# Editing a minibinder against MreC

The target is the cell shape-determining protein MreC from Sporolactobacillus inulinus.

Target sequence: MKNDPKLSDFRKYSAMMIGRTVDQFNQLLTIDKGRVNGIEDGMPVITSGKRLIGSITKASSFTSKVSLISDDQNVNQISAVIQPKKGDPIPGMIEGYDQNKDLLYFRKIPIKAKVQKGQVVITSGLSGKYPEGLVIGTVTKVTTDQYGLTKAAQVKPAANLNDLSYVLILERKASVASDEGD

Starting binder: SSIREEIAADKAEFERLLAQLKPKVAEEMRADFNENMEEQKGNDEGMKSSIRGFIRLARSQIKAEQ

Predicted complex (target, then binder):
């Protein structure tokens, strides 16, 4: 876990929304920062309060496209955890979004884990894409898979994905140049 | 005035601002603008909002070139 990216390993760039495209295939945000500002594909995007909203899918010269976590057409597999007050993190994966209910699906949770409504889901840092500790949302309902092998949860996104005007883009610092040893 | 008239006026303002930028910068910003306008086709409210965003972007870039 010492090698998992932390938010302090990332530089922040502020940007404002200048457009939004929502159709049956895409949930995209256009922002006013691009390659001239150092933006690259794959960079995570958050709002205030460390709330995850998505990642850069296309950086153009002066603008970029953000694929939102509500974009259920993409493989949106985000390694996430619930950190209980006591005990080990409860792992799982964010694997989809219900547009009608504005809910994320947190799946592959160990069957014996005690998951409760109201618990906060955060990024784990394990994928290397997202730093650990970004707020994804809160648990609203707990279920089991059809075979009884894992638990699943419905998660209300922490970010208001319908009212975005100001975002932060995270650029991972070079580990040798900007982080001498972690 | 109608939303279509507002869009036309905002497009004209954006073009006026592009004329104040260095030619290569204006060319690249226009390319981003044109792509965004195509994405907003048929969505007048989204188009108006996006053009105003590009106006702000152009004004900021003009200031940076001074």
């Amino acid at each position: 876990m010492k090698n998992d990216p932390k938010l302090s390993d990332f530089r922040k760039y502020s940007a404002m929304m200048i457009g939004r495209t929502v159709d049956q295939f895409n949930q995209l945000l256009t922002i006013d920062k691009g390659r001239v500002n150092g933006i690259e594909d794959g960079m995570p995007v958050i709002t205030s309060g460390k709330r995850l909203i998505g990642s850069i899918t296309k950086a153009s010269s002066f603008t970029s496209k953000v694929s939102l976590i509500s974009d259920d057409q993409n493989v949106n597999q985000i390694s996430a955890v619930i950190q209980p007050k006591k005990g080990d993190p409860i792992p799982g994966m964010i694997e989809g979004y219900d547009q009608n209910k504005d809910l994320l699906y947190f799946r592959k949770i160990p069957i014996k884990a005690k998951v409760q409504k109201g618990q906060v889901v955060i990024t784990s840092g394990l994928s290397g894409k997202y730093p650990e500790g970004l707020v994804i949302g809160t648990v609203t309902k707990v279920t089991t898979d059809q075979y009884g092998l894992t638990k699943a949860a419905q998660v209300k996104p922490a970010a208001n994905l319908n009212d975005l005007s100001y975002v932060l883009i995270l650029e991972r610092k070079a580990s040798v140049a900007s982080d001498e040893g972690d | 005035s109608s939303i279509r008239e507002e869009i036309a006026a905002d497009k004209a303002e954006f073009e006026r601002l592009l004329a104040q930028l260095k030619p290569k910068v204006a060319e690249e910003m226009r390319a981003d603008f044109n792509e965004n306008m195509e994405e907003q086709k048929g969505n007048d409210e989204g188009m108006k909002s996006s053009i105003r965003g590009f106006i702000r972007l152009a004004r900021s870039q003009i200031k940076a070139e001074q």

All structures and binding effects described here are computed predictions, not measurements.

## The contacts around target Phe62 and Thr63

The first mutant changes binder Leu57 to Lys. This leucine, on helix 3, only grazes the target's Asp32, Phe62 and Thr63. The mutant is much less likely to bind than the starting design, by the model, and has no reliable docked structure. A long, charged side chain probably fits poorly here, even with a target aspartate nearby. The starting sequence remains the working design.

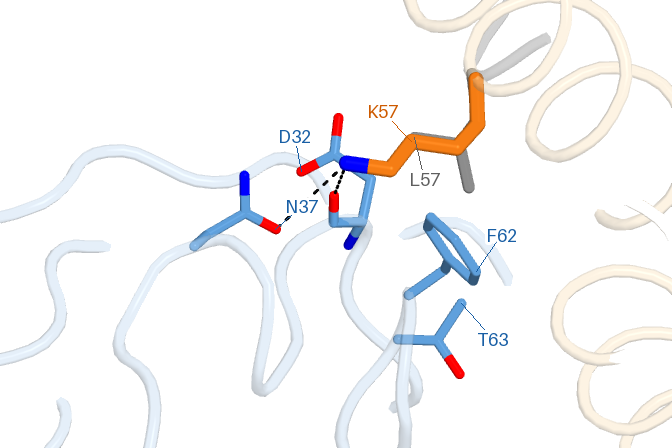
Leu57 to Lys beside target Asp32, Phe62 and Thr63, with the old side chain gray, the new one orange and target residues blue. In every panel, a dashed line is a polar contact in that particular model; the discussion ignores those that don't recur across predictions.

The binder has its own Asp32, on helix 2, which hydrogen bonds to the backbone of target Phe62 and Thr63 and to the Thr63 side chain. Changing Asp32 to Leu gives a mutant that is inferior by the score. No convincing complex emerges. Leucine is roughly the shape of aspartate but cannot accept hydrogen bonds, so it likely leaves those target groups without a partner.

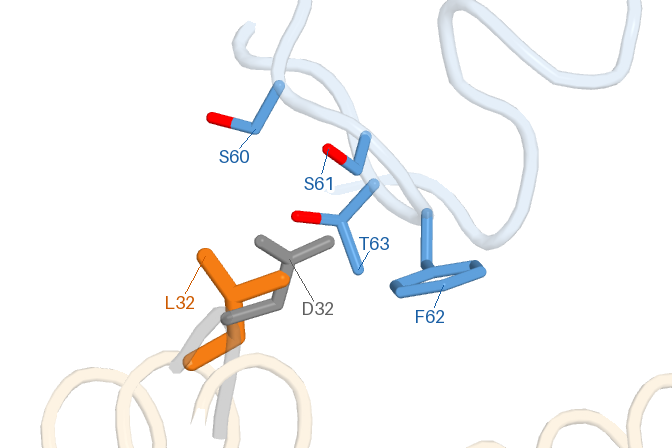
Binder Asp32 to Leu, with target Ser60, Ser61, Phe62 and Thr63.

Next, binder Asp32 goes to Tyr, replacing the carboxylate that holds Phe62 and Thr63 with an aromatic ring. By the score, this mutant is far inferior, and its placement on the target is uncertain. Tyrosine can hydrogen bond, but its hydroxyl presumably lies too far out to stand in for a short aspartate.

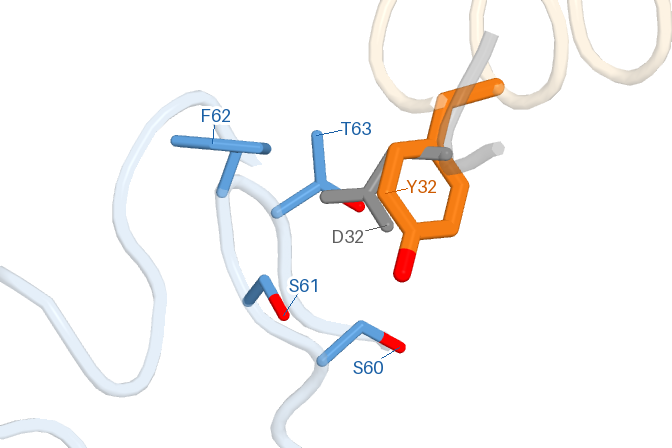
Binder Asp32 to Tyr, shown against target residues Ser60 through Thr63.

On helix 3, binder Phe54 rests against target Ile18 and Thr63. With Phe54 changed to Tyr, the model rates the design less likely to bind. The new ring touches the same two residues, so the contacts alone do not explain the drop. One possibility is that the added hydroxyl sheds water without finding a partner.

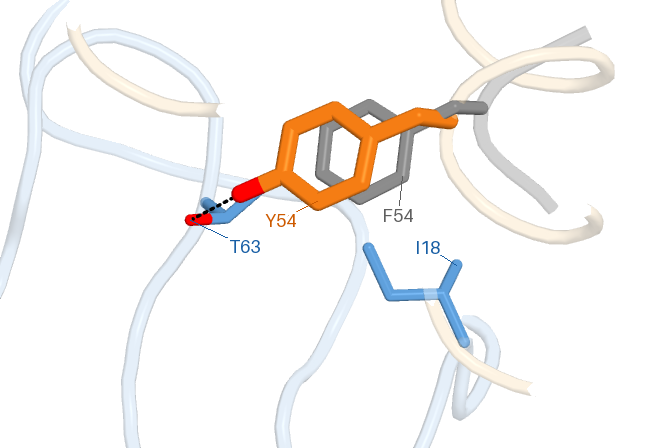
Phe54 to Tyr, with target Ile18 and Thr63.

Another mutant takes binder Asp32 to Met, putting a flexible side chain at the site of the hydrogen bonds to Phe62 and Thr63. It is much less likely to bind, by the model, which cannot settle on a binding mode. Leucine, tyrosine and methionine all lack the compact carboxylate, which suggests that this loop needs well-placed acceptors more than nonpolar surface.

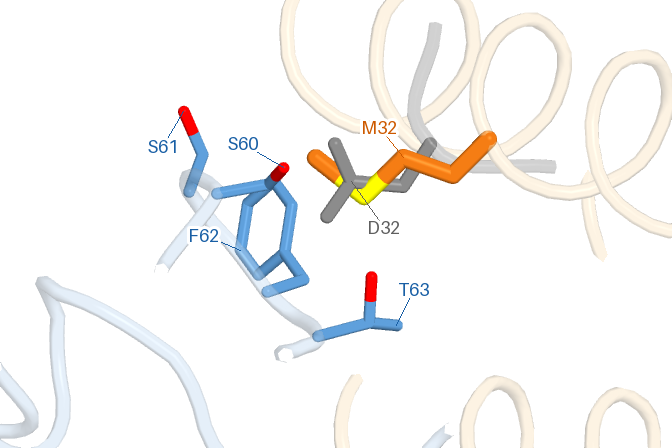
Binder Asp32 to Met next to the target loop from Ser60 to Thr63.

Changing binder Leu57 to His swaps the light contact with target Asp32, Phe62 and Thr63 for a polar ring. The score puts this mutant far below the working design, and no dependable complex is predicted. As with lysine, the likely trouble is size, polarity or both.

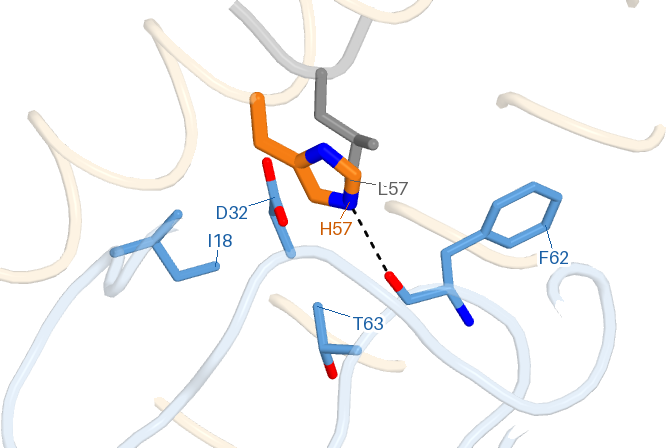
Leu57 to His, with target Ile18, Asp32, Phe62 and Thr63.

Binder Glu28, on helix 2, lies against target Ser61 and Phe62. The Glu28 to Gln mutant is about as likely to bind as the working design, by the model. Glutamine keeps both contacts, so the negative charge seems unimportant here. The edit is not carried forward.

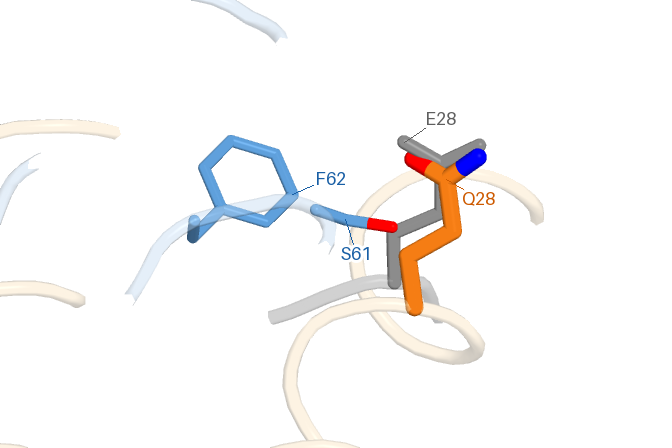
Glu28 to Gln beside target Ser61 and Phe62.

## Helix 3 and the surface near target Ile18

Binder Phe54 to Glu replaces the ring that covers target Ile18 and Thr63 with an acid. The result is far inferior by the score, and the model can no longer place the binder with confidence. Glutamate probably gives up nonpolar contact while pushing a charge against isoleucine. Together with the tyrosine result, this points to a preference for a fully nonpolar side chain.

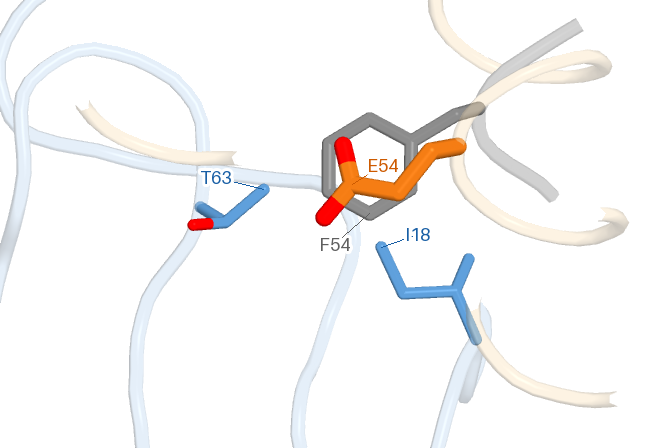
Phe54 to Glu, with target Ile18 and Thr63.

The next edit is binder Leu57 to Tyr, where the leucine just brushes target Asp32, Phe62 and Thr63. By the model, this mutant is much less likely to bind, and it lacks a trustworthy docked arrangement. Lysine, histidine and tyrosine all reach farther than leucine and carry polar groups. Light contact, it seems, does not mean there is room to spare.

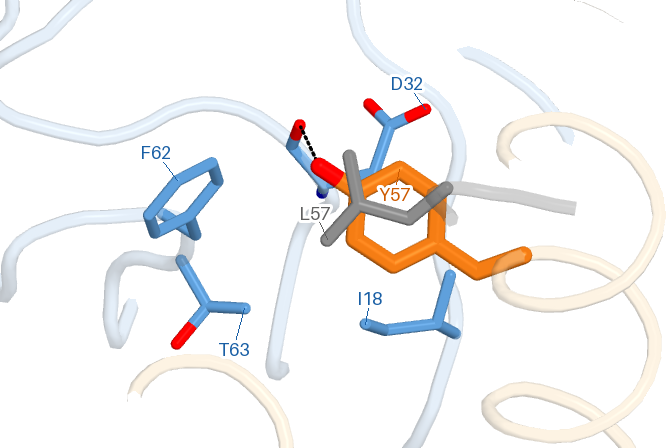
Leu57 to Tyr among target Ile18, Asp32, Phe62 and Thr63.

Binder Arg56, also on helix 3, leans on target Met16 and forms a salt bridge with target Asp32. Changing Arg56 to His leaves the design about level by the score. Histidine keeps the Met16 contact but loses the salt bridge, while binder Gln40 gains a hydrogen bond to target Thr21. The salt bridge may be dispensable, or the new bond may offset its loss. The working design keeps arginine.

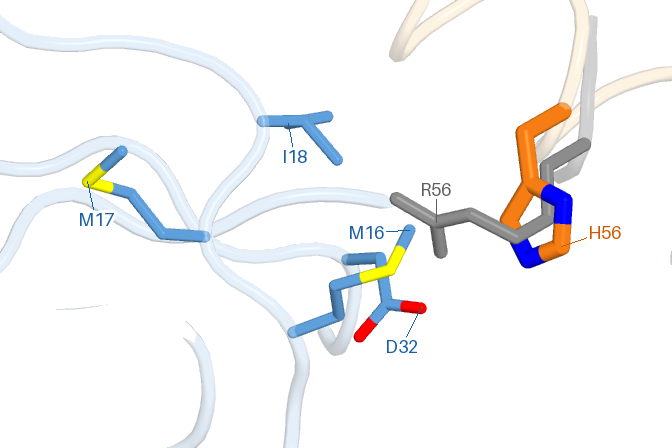
Arg56 to His, with target Met16, Met17, Ile18 and Asp32.

Binder Arg56 to Ile puts a branched hydrocarbon where arginine meets target Met16 and Asp32. This mutant is inferior by the score. It too keeps Met16 and loses the salt bridge, so that loss cannot be the whole story. Isoleucine may be a poorer neighbor for the aspartate than polar histidine, and no extra hydrogen bond appears elsewhere.

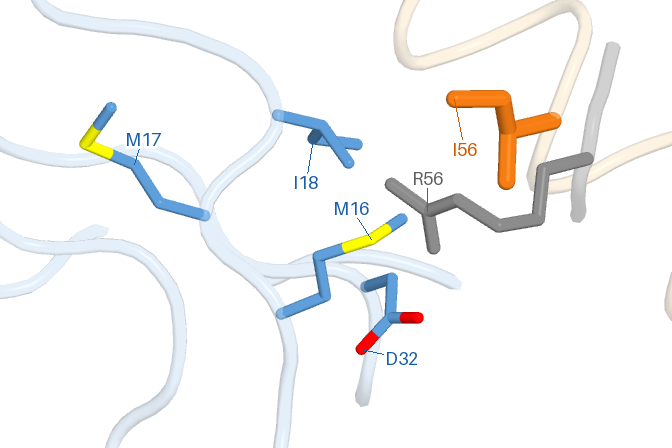
Arg56 to Ile, with target Met16, Met17, Ile18 and Asp32.

Binder Leu57 to Val shortens the side chain that skims target Asp32, Phe62 and Thr63. The mutant is more likely to bind, by the model, and becomes the working design. Valine sits against target Asp32 and Phe62, and binder Ser50 gains a backbone-to-backbone hydrogen bond with target Ile18, although binder Asp32 loses both its bonds to Thr63. A smaller nonpolar residue plausibly lets helix 3 settle closer, which also fits the poor results with the three longer, more polar ones.

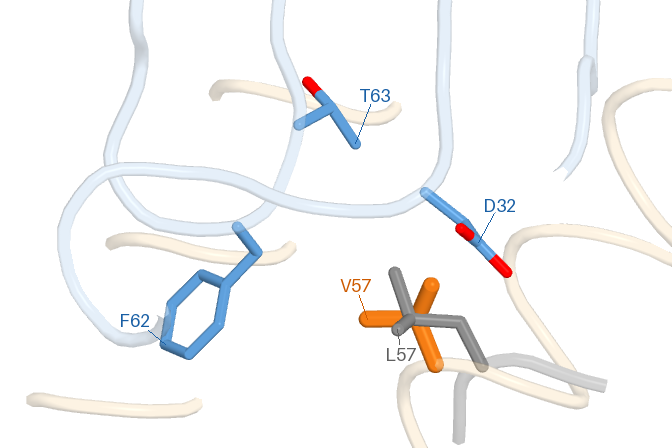
Leu57 to Val beside target Asp32, Phe62 and Thr63.

## Helix 2 and the adjoining loop

On the design that now carries Val57, binder Val25 goes to Ser. The valine, on helix 2, touches target Phe62. By the score, the mutant is superior, so Ser25 joins the working design. Serine still touches Phe62, binder Glu28 picks up contacts with Ser61 and Phe62, and binder Asp32 regains its hydrogen bond to the Thr63 side chain. The benefit may be indirect, with a smaller residue letting its neighbors seat better on the target loop.

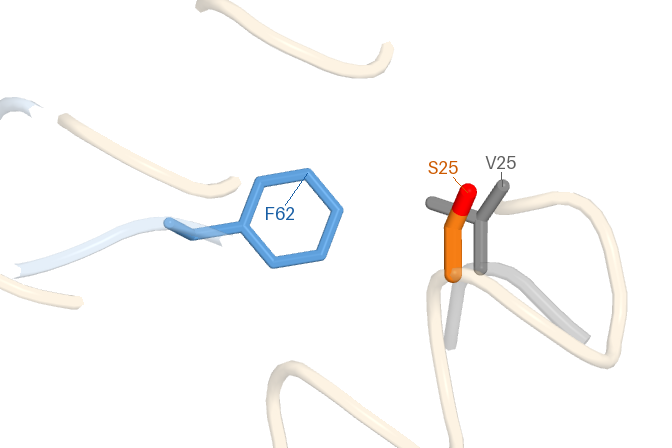
Val25 to Ser next to target Phe62.

Binder Asn43 lies in the loop between helices 2 and 3 and makes no consistent contact with the target. Changing Asn43 to Met leaves the design about as likely to bind, by the model. Methionine finds no lasting contact either, which probably explains the lack of effect, and asparagine stays.

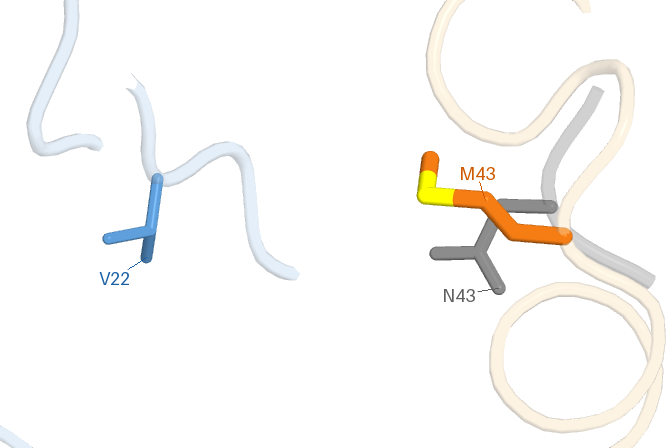
Asn43 to Met, with target Val22.

In the current working design, binder Glu28 hydrogen bonds to target Ser61 and lies against both Ser61 and Phe62. The Glu28 to Asp mutant is comparable by the score. Aspartate preserves all of these contacts despite being one carbon shorter. With the earlier glutamine result, this suggests some freedom in both length and charge. Glu28 is retained.

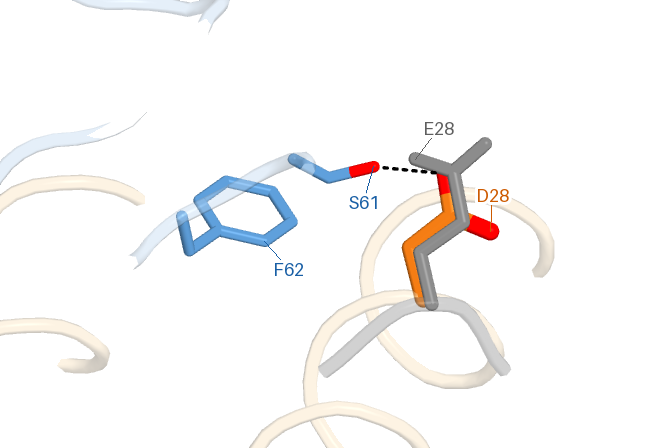
Glu28 to Asp beside target Ser61 and Phe62.

Binder Asn36, on helix 2, hydrogen bonds to target Thr30. With Asn36 changed to Leu, the model finds the mutant more likely to bind, and the edit is kept. Leucine gives up the hydrogen bond and nestles against target Ile18, Gly19 and Thr30. Covering this largely nonpolar strand surface is probably worth more than one polar contact. A similar swap at binder Asp32 went the other way, likely because that residue satisfies several polar groups, including backbone.

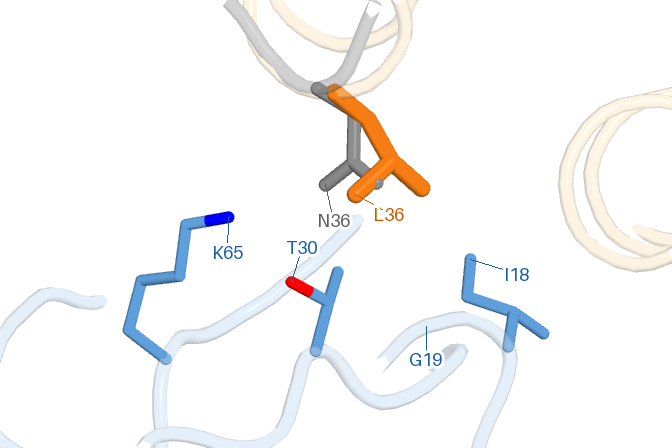
Asn36 to Leu, with target Ile18, Gly19, Thr30 and Lys65.

## The interface as a whole

The best design combines Leu57 to Val, Val25 to Ser and Asn36 to Leu. It is far superior to the starting design by the score, and its interface is predicted with confidence.

Final binder: SSIREEIAADKAEFERLLAQLKPKSAEEMRADFNELMEEQKGNDEGMKSSIRGFIRVARSQIKAEQ

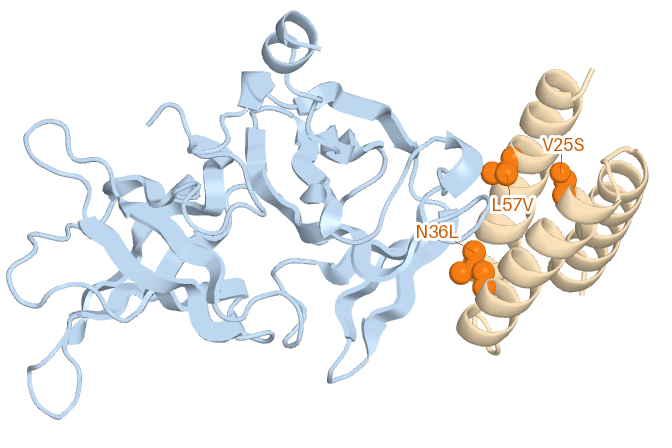
The final complex, with the target pale blue, the binder pale orange and the side chains that differ from the start as orange spheres.

On this target, the predictions favor a short carboxylate at binder position 32, where aspartate bonds to the backbone of target Phe62 and Thr63 and to the Thr63 side chain in the final model. They also favor nonpolar cover for target Ile18, supplied by binder Phe54 and Leu36. Small side chains do best among those tried at two flanking positions: valine at 57, against target Asp32, and serine at 25, against target Phe62.

Other modelled contacts complete the interface, though no edit tests them. Binder Met29 and Gln61 touch target Phe62, binder Glu35 and Glu39 form salt bridges with target Lys58 and Lys65, and binder Gln40 and Ser50 hydrogen bond to the backbone of target Arg20 and Ile18.

The predictions allow latitude at binder position 28, which accepts Glu, Gln or Asp, and at position 43, which takes Asn or Met. Position 56 tolerates Arg or His but fares worse with Ile. The main things they advise against are hydrophobic or aromatic replacements for binder Asp32, a hydroxyl or an acid at position 54, and long or bulky polar side chains at position 57.